Designing a minibinder against Peptidase M15

The site on Peptidase M15 poses a problem of mixed chemistry. Aromatic and aliphatic side chains lie among charged groups and loops with exposed backbone. A binder has to cover the greasy surfaces while supplying partners for the polar groups it takes away from water.

The target, which may be one domain of the full protein, is: MAVKTYSLAKDGNKKLSEHFRVKEFACRDGSDIVLIDTKLIDILEKIRVYYGLPVKITSGYRTVSYNKSVGGASASYHIKGMAADIVVTGKTPRDMCLRGINLGIKGVGIYTWGIHVDTRTVPKLWYQVKSGASYIYVPMLANIPAGLFNNTL

The starting binder, 94 residues long, is: QALRDYSRRERLRIWLEMFRFQYRLQRGNPEEQRRIIREVREFARRNFGDVDNDDDDPDGYSSAENRRIREKFGIDDAGDDDDERELEELLRRQ

Predicted complex (target, then binder):
Amino acid sequence: MAVKTYSLAKDGNKKLSEHFRVKEFACRDGSDIVLIDTKLIDILEKIRVYYGLPVKITSGYRTVSYNKSVGGASASYHIKGMAADIVVTGKTPRDMCLRGINLGIKGVGIYTWGIHVDTRTVPKLWYQVKSGASYIYVPMLANIPAGLFNNTL
Amino acid sequence: QALRDYSRRERLRIWLEMFRFQYRLQRGNPEEQRRIIREVREFARRNFGDVDNDDDDPDGYSSAENRRIREKFGIDDAGDDDDERELEELLRRQ
Repeated sequence: MAVKTYSLAKDGNKKLSEHFRVKEFACRDGSDIVLIDTKLIDILEKIRVYYGLPVKITSGYRTVSYNKSVGGASASYHIKGMAADIVVTGKTPRDMCLRGINLGIKGVGIYTWGIHVDTRTVPKLWYQVKSGASYIYVPMLANIPAGLFNNTL
Repeated sequence: QALRDYSRRERLRIWLEMFRFQYRLQRGNPEEQRRIIREVREFARRNFGDVDNDDDDPDGYSSAENRRIREKFGIDDAGDDDDERELEELLRRQ
């Protein structure tokens, strides 16, 4: 596992794996630096192969300022290059979550449109759901037993 | 609480219930959501032990950004009922 540094300008079209390129994980504020954890790419490739469908990266690496602008957590794993938010056309967030945990994902956020996945070592699960005109978090918990994240679902 | 050994079927059942909470929260008004959140905490305590700590720093999106993402990817609410049916089918196959 290693977080690697890339340049969007120089490396944007570089393949990280069969189905993913650096530019897909670039911060949407246009910053040239892109941080990407190689373990994250391995997991995303396995998800991609499992579904046989494109995995759309709605957000990968985030600068601190961009993370704040979209409402991200101050300690977000996106800032570390260790997280991606994904959509797979035709697949529900719940289905994607189940497949991700079978592939070793420990950090999982469930949104109304997709999921957050990250490479943290201590299991965490949360939801973000609509509440009236706004969105609220429903943190599921710290200390989720490791047995629930075994790869046999 | 000590580590708990879960069978495959128990793990799927627990995950199904956690996803059903998400579904119920998504459909609920704020008063219903507060009640459901209490149920989530009780469910977690029963199944995971002492896990009432909600000081996690979860990642999320502002309301405006949530709406923008759904529009960009053409995601609406039409498939949510199918999601629950799919999860129940998966449980039956275990």

All structures and binding effects here come from computation, and none from measurement. Each design mutates the best binder so far, called the incumbent, and is ranked against it on predicted binding.

1. Y61I ranks about the same as the incumbent and is not kept. In a binder loop, Tyr61 hydrogen-bonds to target Arg62 and Asp85 and packs against them and Val70, Tyr111 and Trp113. Isoleucine retains only the Trp113 packing and a backbone hydrogen bond to target Gln128. The tyrosine's polar contacts therefore seem dispensable, perhaps because they barely repay the cost of shedding water.

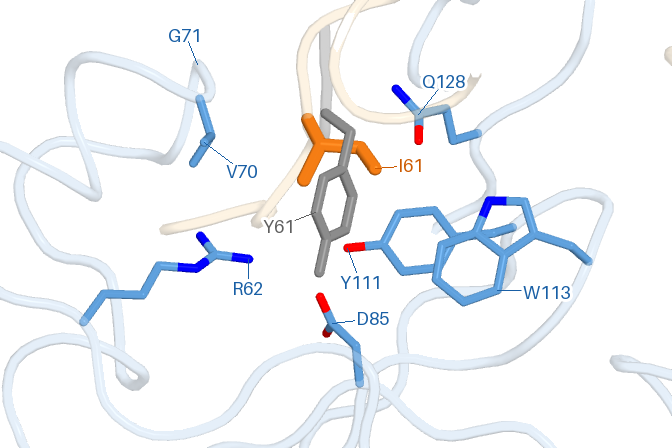
Y61I near target Arg62, Asp85 and Trp113, with the old side chain gray, the new one orange and target residues blue. Throughout, dashed lines are the polar contacts of just the one model drawn; some don't hold up in repeat predictions, and the text doesn't count them.

2. Y6F/R8S/F48N/D56S ranks far worse, and the binder can no longer be placed with confidence. In the incumbent, Tyr6 lies against target Gly147 and Leu148, Arg8 bonds to the backbone of target Thr152, Phe48 covers target Leu141, Pro145 and Leu148, and Asp56 pairs with target Lys124. Charge and hydrophobic bulk disappear together, so no single mutation can be blamed.

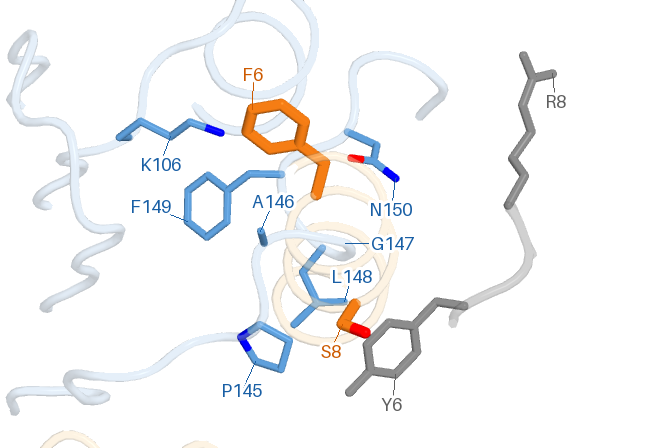
Y6F and R8S, overlaid on the earlier pose, near target Pro145, Gly147 and Leu148.

3. Y6F alone leaves the ranking essentially unchanged, and the incumbent stays. The binder's ring trades target Gly147 and Leu148 for Pro145, another nonpolar surface. The hydroxyl appears unimportant, which points to the other mutations in design 2.

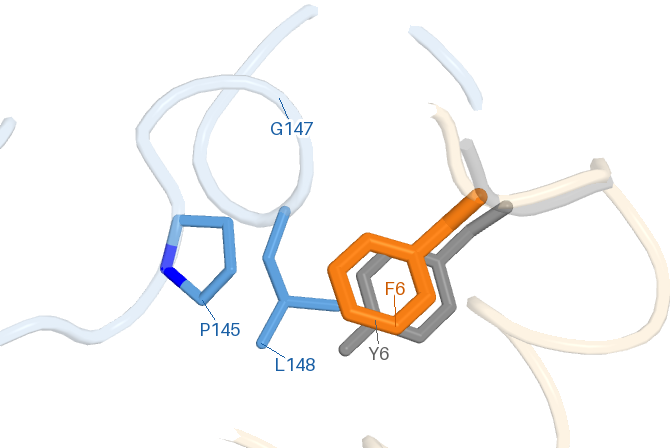
Y6F beside target Pro145, Gly147 and Leu148.

4. I69Y ranks better and becomes the incumbent. Ile69, in the binder's third helix, packs only on target Trp113, whereas tyrosine also reaches Thr58 on a target strand. The longer, flat side chain probably helps by spanning both surfaces.

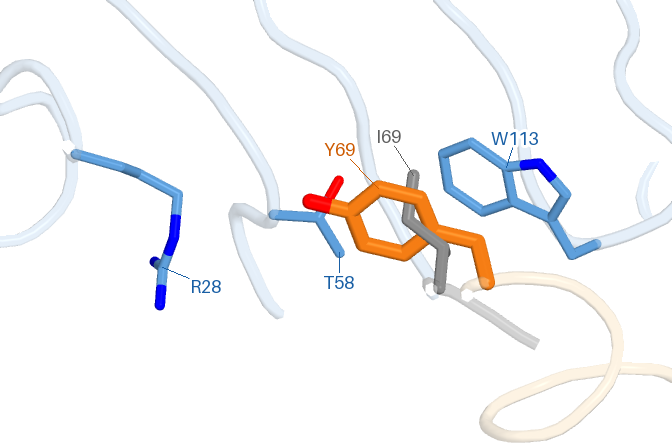
I69Y with target Arg28, Thr58 and Trp113.

5. D54P/Y61L ranks better again, and both mutations are carried forward. Binder Leu61 gives up the tyrosine's bonds to target Arg62 and Asp85 but keeps the backbone bond to Gln128. Unlike isoleucine, it also stays against target Val70 and Tyr111 as well as Trp113. Binder position 54 makes no lasting contact before or after, although proline may stiffen its loop. Either mutation could supply the gain.

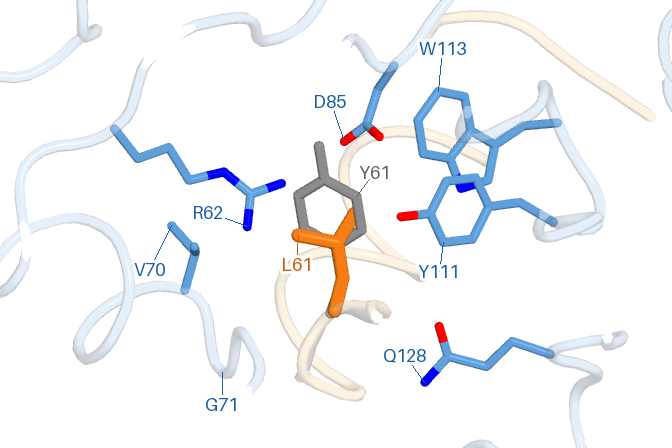
Y61L among target Val70, Tyr111, Trp113 and Gln128.

6. R8E ranks far worse, with no reliable binding pose. Arg8, in the binder's first helix, hydrogen-bonds to the backbone of target Thr152. Glutamate is shorter, has the opposite charge and cannot donate to a carbonyl, so this end of the helix plausibly loses an anchor.

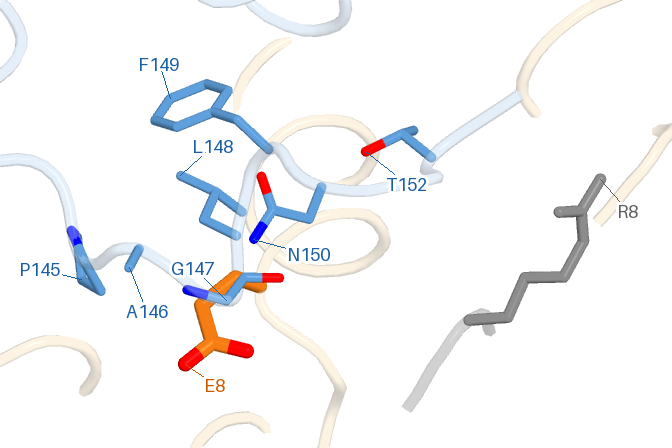
R8E, overlaid on the earlier pose, near target Leu148, Phe149 and Thr152.

7. Y23F/D52Q/D81E/L87N also ranks far worse, and its placement is uncertain. In the incumbent, Tyr23 and Asp81 only graze target Arg94, and Asp52 has no steady partner. Binder Leu87 packs on target Leu98, a nonpolar contact that asparagine would suit poorly, but the mutations cannot be separated.

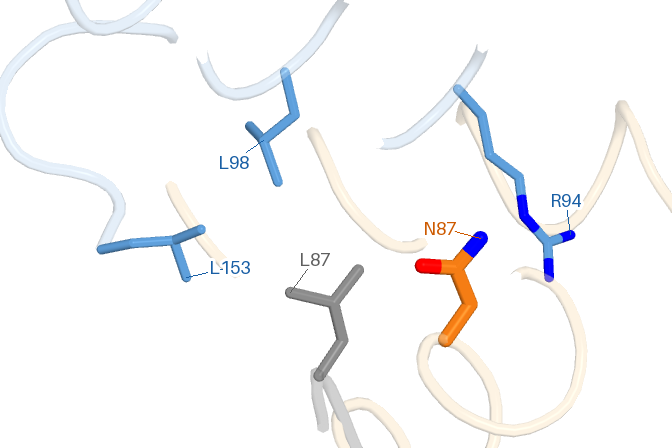
L87N, overlaid on the earlier pose, near target Arg94, Leu98 and Leu153.

8. With Y6I/R8K, the design ranks far worse. The pose shifts, and neither new residue holds a contact: binder position 6 leaves target Pro145, and position 8 leaves Thr152. Lysine preserves the charge but lacks arginine's broad hydrogen-bonding group. Charge alone may be insufficient here, though the missing ring at position 6 could also be responsible.

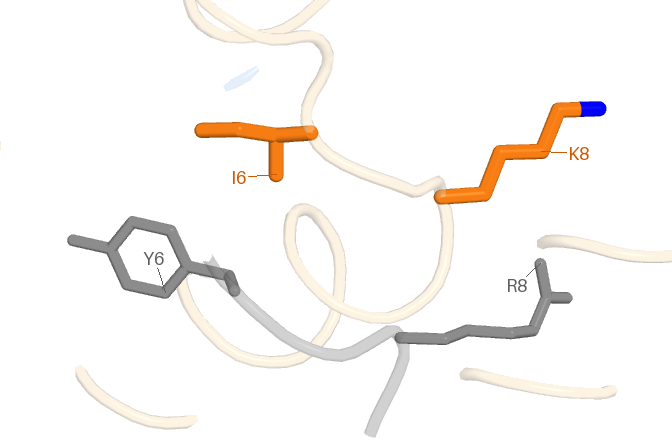
Y6I and R8K, with the old binder overlaid on the new pose and no target residue near enough to draw.

9. L25S ranks far worse and yields no dependable pose. Leu25, in the binder's first helix, sits on a strand surface formed by target Tyr127, Val129 and Val138. Small, polar serine cannot cover that patch, suggesting that hydrophobic bulk matters here.

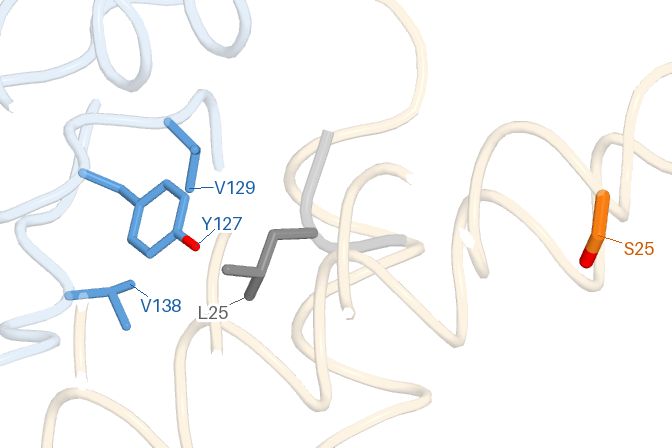
L25S, overlaid on the earlier pose, beside target Tyr127, Val129 and Val138.

10. The pair I37Y/D57N ranks far worse, leaving the binder's position unresolved. Ile37, in the binder's second helix, packs on target Val138, while binder Asp57 brushes target Ala73, Arg120 and Lys124. Tyrosine may crowd the first site, or asparagine may forfeit attraction to the basic residues at the second.

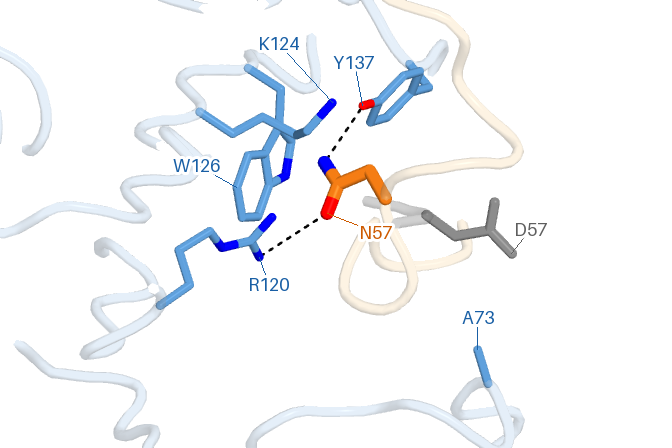
D57N near target Ala73, Arg120 and Lys124.

11. Y23W ranks far worse. Binder Tyr23 has only slight contact with target Arg94, and tryptophan makes no stable contact. Elsewhere, binder Arg8 loses target Thr152, binder Phe19 loses its backbone bond to target Arg94, and binder Leu25 leaves target Tyr127. The larger ring may disturb how the first helix sits, but its own contacts do not explain the result.

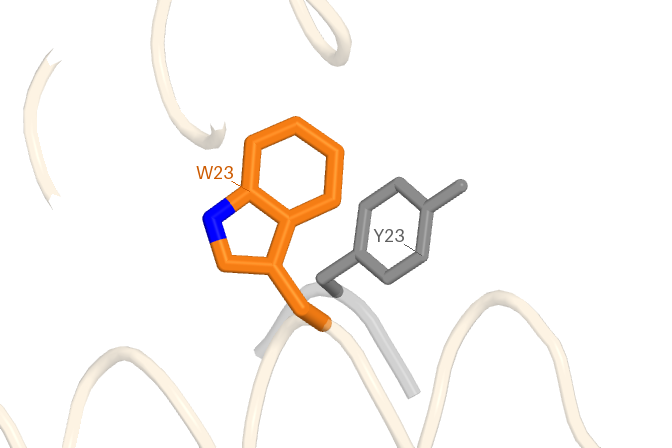
Y23W, with the old binder overlaid on the new pose and no target residue near enough to draw.

12. For L61Q/E84G, the ranking is far worse. Binder Gln61 merely skims residues such as target Val70 and Trp113, where leucine packed, and the backbone bond to target Gln128 is gone. Gly84 removes a salt bridge to target Arg94 and may loosen the binder's fourth helix. Both changes are plausible causes.

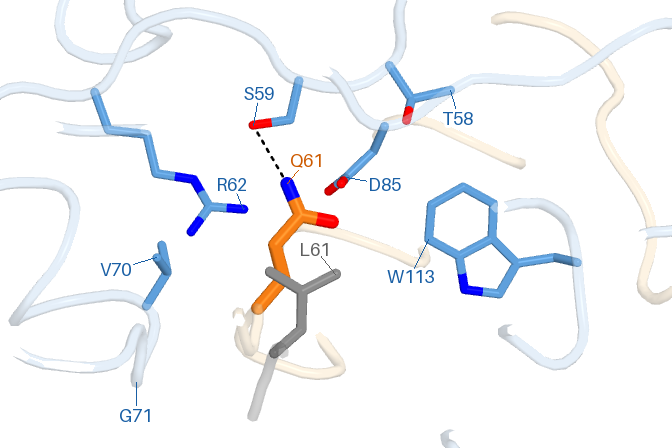
L61Q among target Arg62, Val70, Asp85 and Trp113.

13. D57A/R68L ranks far worse, without a trustworthy pose. Binder Arg68 has no regular target partner, and binder Asp57 lies lightly against target Ala73, Arg120 and Lys124. As in design 10, removing this acid accompanies a large drop, hinting at an electrostatic role, but neither design isolates it.

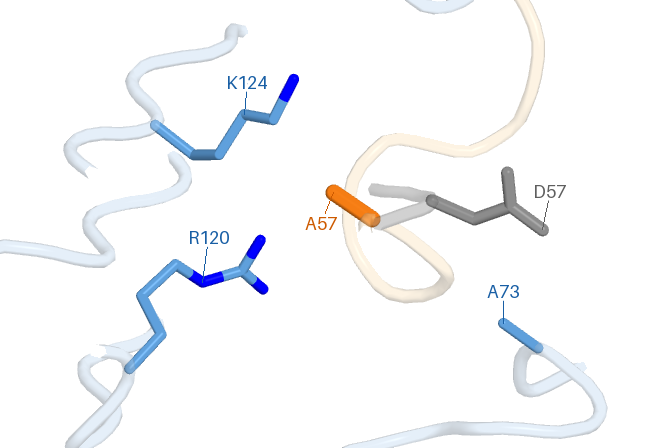
D57A near target Ala73, Arg120 and Lys124.

14. D81L ranks far worse. Aspartate and leucine at this binder loop position both just reach target Arg94, so direct contacts explain little. Farther away, binder Arg8, Gln22 and Gln26 lose target Thr152, Arg94 and Thr112, respectively. Aspartate may offer favorable charge or help shape the loop leading into the fourth helix.

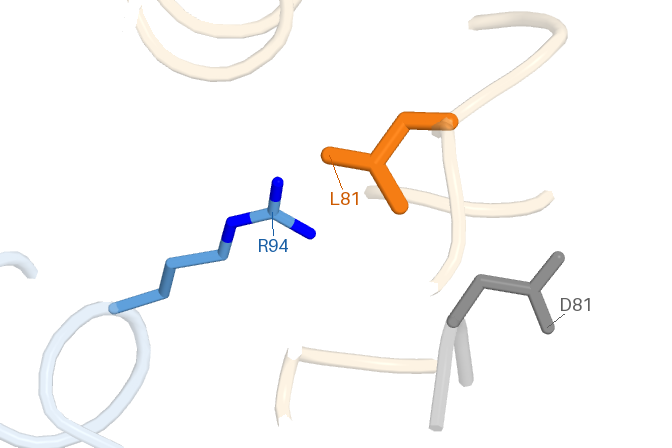
D81L near target Arg94, with the old binder overlaid on the new pose.

15. F19Y/I37M ranks far worse, and no pose emerges with confidence. Binder Phe19 packs on Arg94 and Leu98 of a target helix, where an added hydroxyl might be buried without a partner. Methionine replaces the rigid, branched binder Ile37 against target Val138. Both mutations look conservative, yet together they are poorly tolerated.

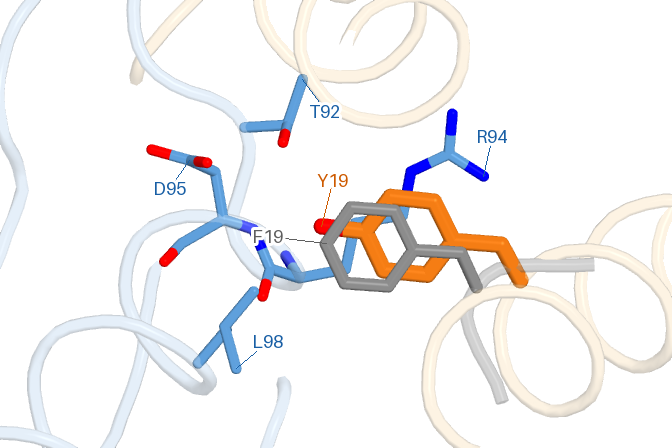
F19Y, overlaid on the earlier pose, near target Arg94, Asp95 and Leu98.

16. The combination F19L/R20Y/F21V/L61P ranks far worse and has no settled pose. It removes the binder ring lying on target Arg94 and Leu98, and alters neighbors that lightly touch target Arg94, Tyr127 and Met140. Binder Pro61 also constrains the loop beside target Trp113 and lacks a backbone NH, which could prevent the bond to Gln128. The individual effects are unknown.

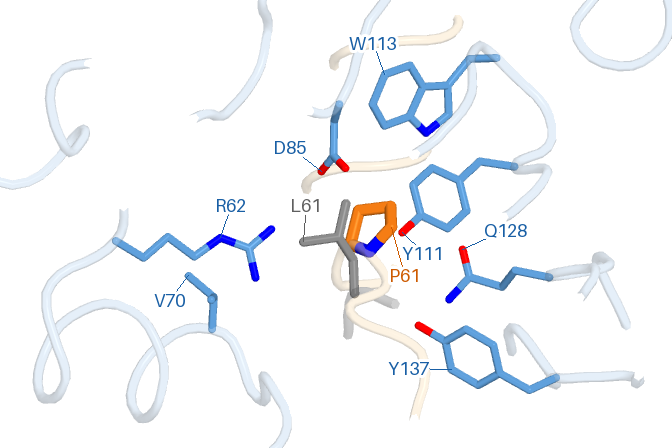
L61P among target Val70, Tyr111, Trp113 and Gln128.

17. M18L/I37Q/Y69F/R70I ranks far worse, with the binding geometry again in doubt. In the incumbent, Met18 packs on target Met140, Ile37 packs on target Val138, and Tyr69 hydrogen-bonds to the backbone of target Thr58. Glutamine makes the Val138 contact polar, and phenylalanine lacks the tyrosine's hydroxyl. Any benefit from removing binder Arg70, which sits near the like-charged target Lys130, is hidden.

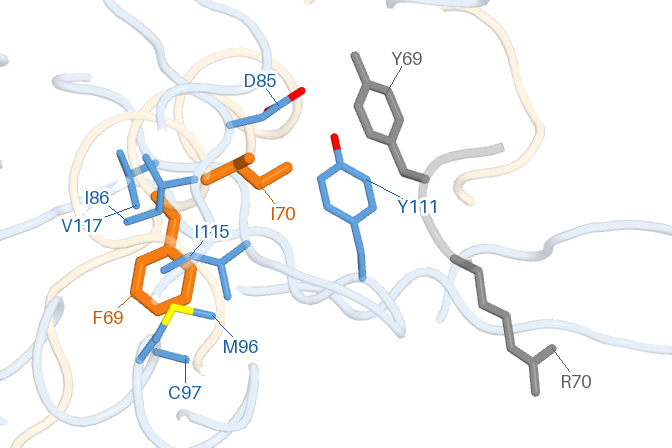
Y69F and R70I, overlaid on the earlier pose, with target Asp85, Tyr111 and Ile115.

18. N53D/R70H/F73Y/D80Q ranks better and replaces the incumbent. Binder His70 avoids the likely repulsion from target Lys130, hydrogen-bonds to Thr112 and packs on Trp113, restoring contacts that arginine made in the starting design. Binder Tyr73 keeps target Thr58, Val87 and Trp113 but leaves Lys56. Binder positions 53 and 80 lose faint contacts, while binder Asp56 regains its salt bridge to target Lys124. Histidine offers an appealing explanation, but the credit belongs to the set.

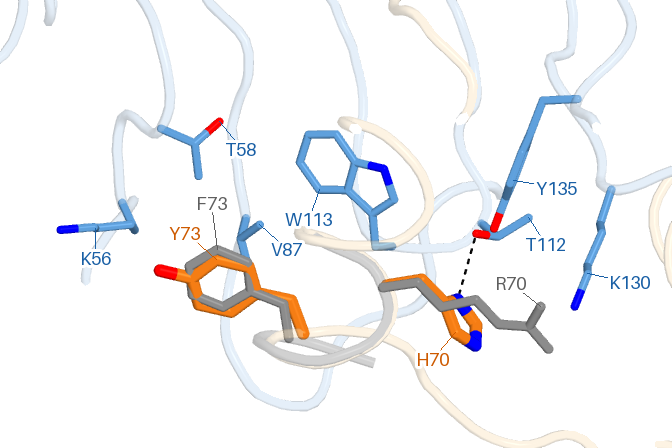
F73Y and R70H near target Thr58, Val87, Thr112, Trp113 and Lys130.

Design 18 is the best overall and ranks far better than the start, with a confidently predicted interface. It carries N53D/D54P/Y61L/I69Y/R70H/F73Y/D80Q.

Its sequence is: QALRDYSRRERLRIWLEMFRFQYRLQRGNPEEQRRIIREVREFARRNFGDVDDPDDDPDGLSSAENRRYHEKYGIDDAGQDDDERELEELLRRQ

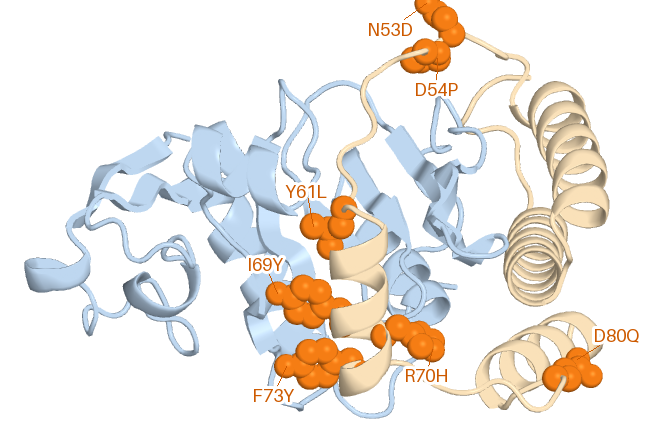
The final complex, with the target pale blue, the binder pale orange and side chains that differ from the start as orange spheres.

The predictions favor a binder that surrounds target Trp113 with leucine at position 61 and rings at 69, 70 and 73. Tyr69 has the clearest support, spanning target Trp113 and Thr58. They also favor hydrophobic bulk at binder position 25, against target Tyr127, Val129 and Val138, and arginine at position 8, whose backbone partner in the final model is target Leu153.

The evidence is weaker for keeping binder Phe19 on target Arg94 and Leu98, binder Ile37 on target Val138, and the binder's acids at 56, 57 and 84, since these change only alongside other mutations. The predictions argue against shrinking Leu25 to serine, reversing the charge at position 8, or placing tryptophan at 23 or leucine at 81. Those two substitutions show that a binder position with little direct contact is not necessarily free to change.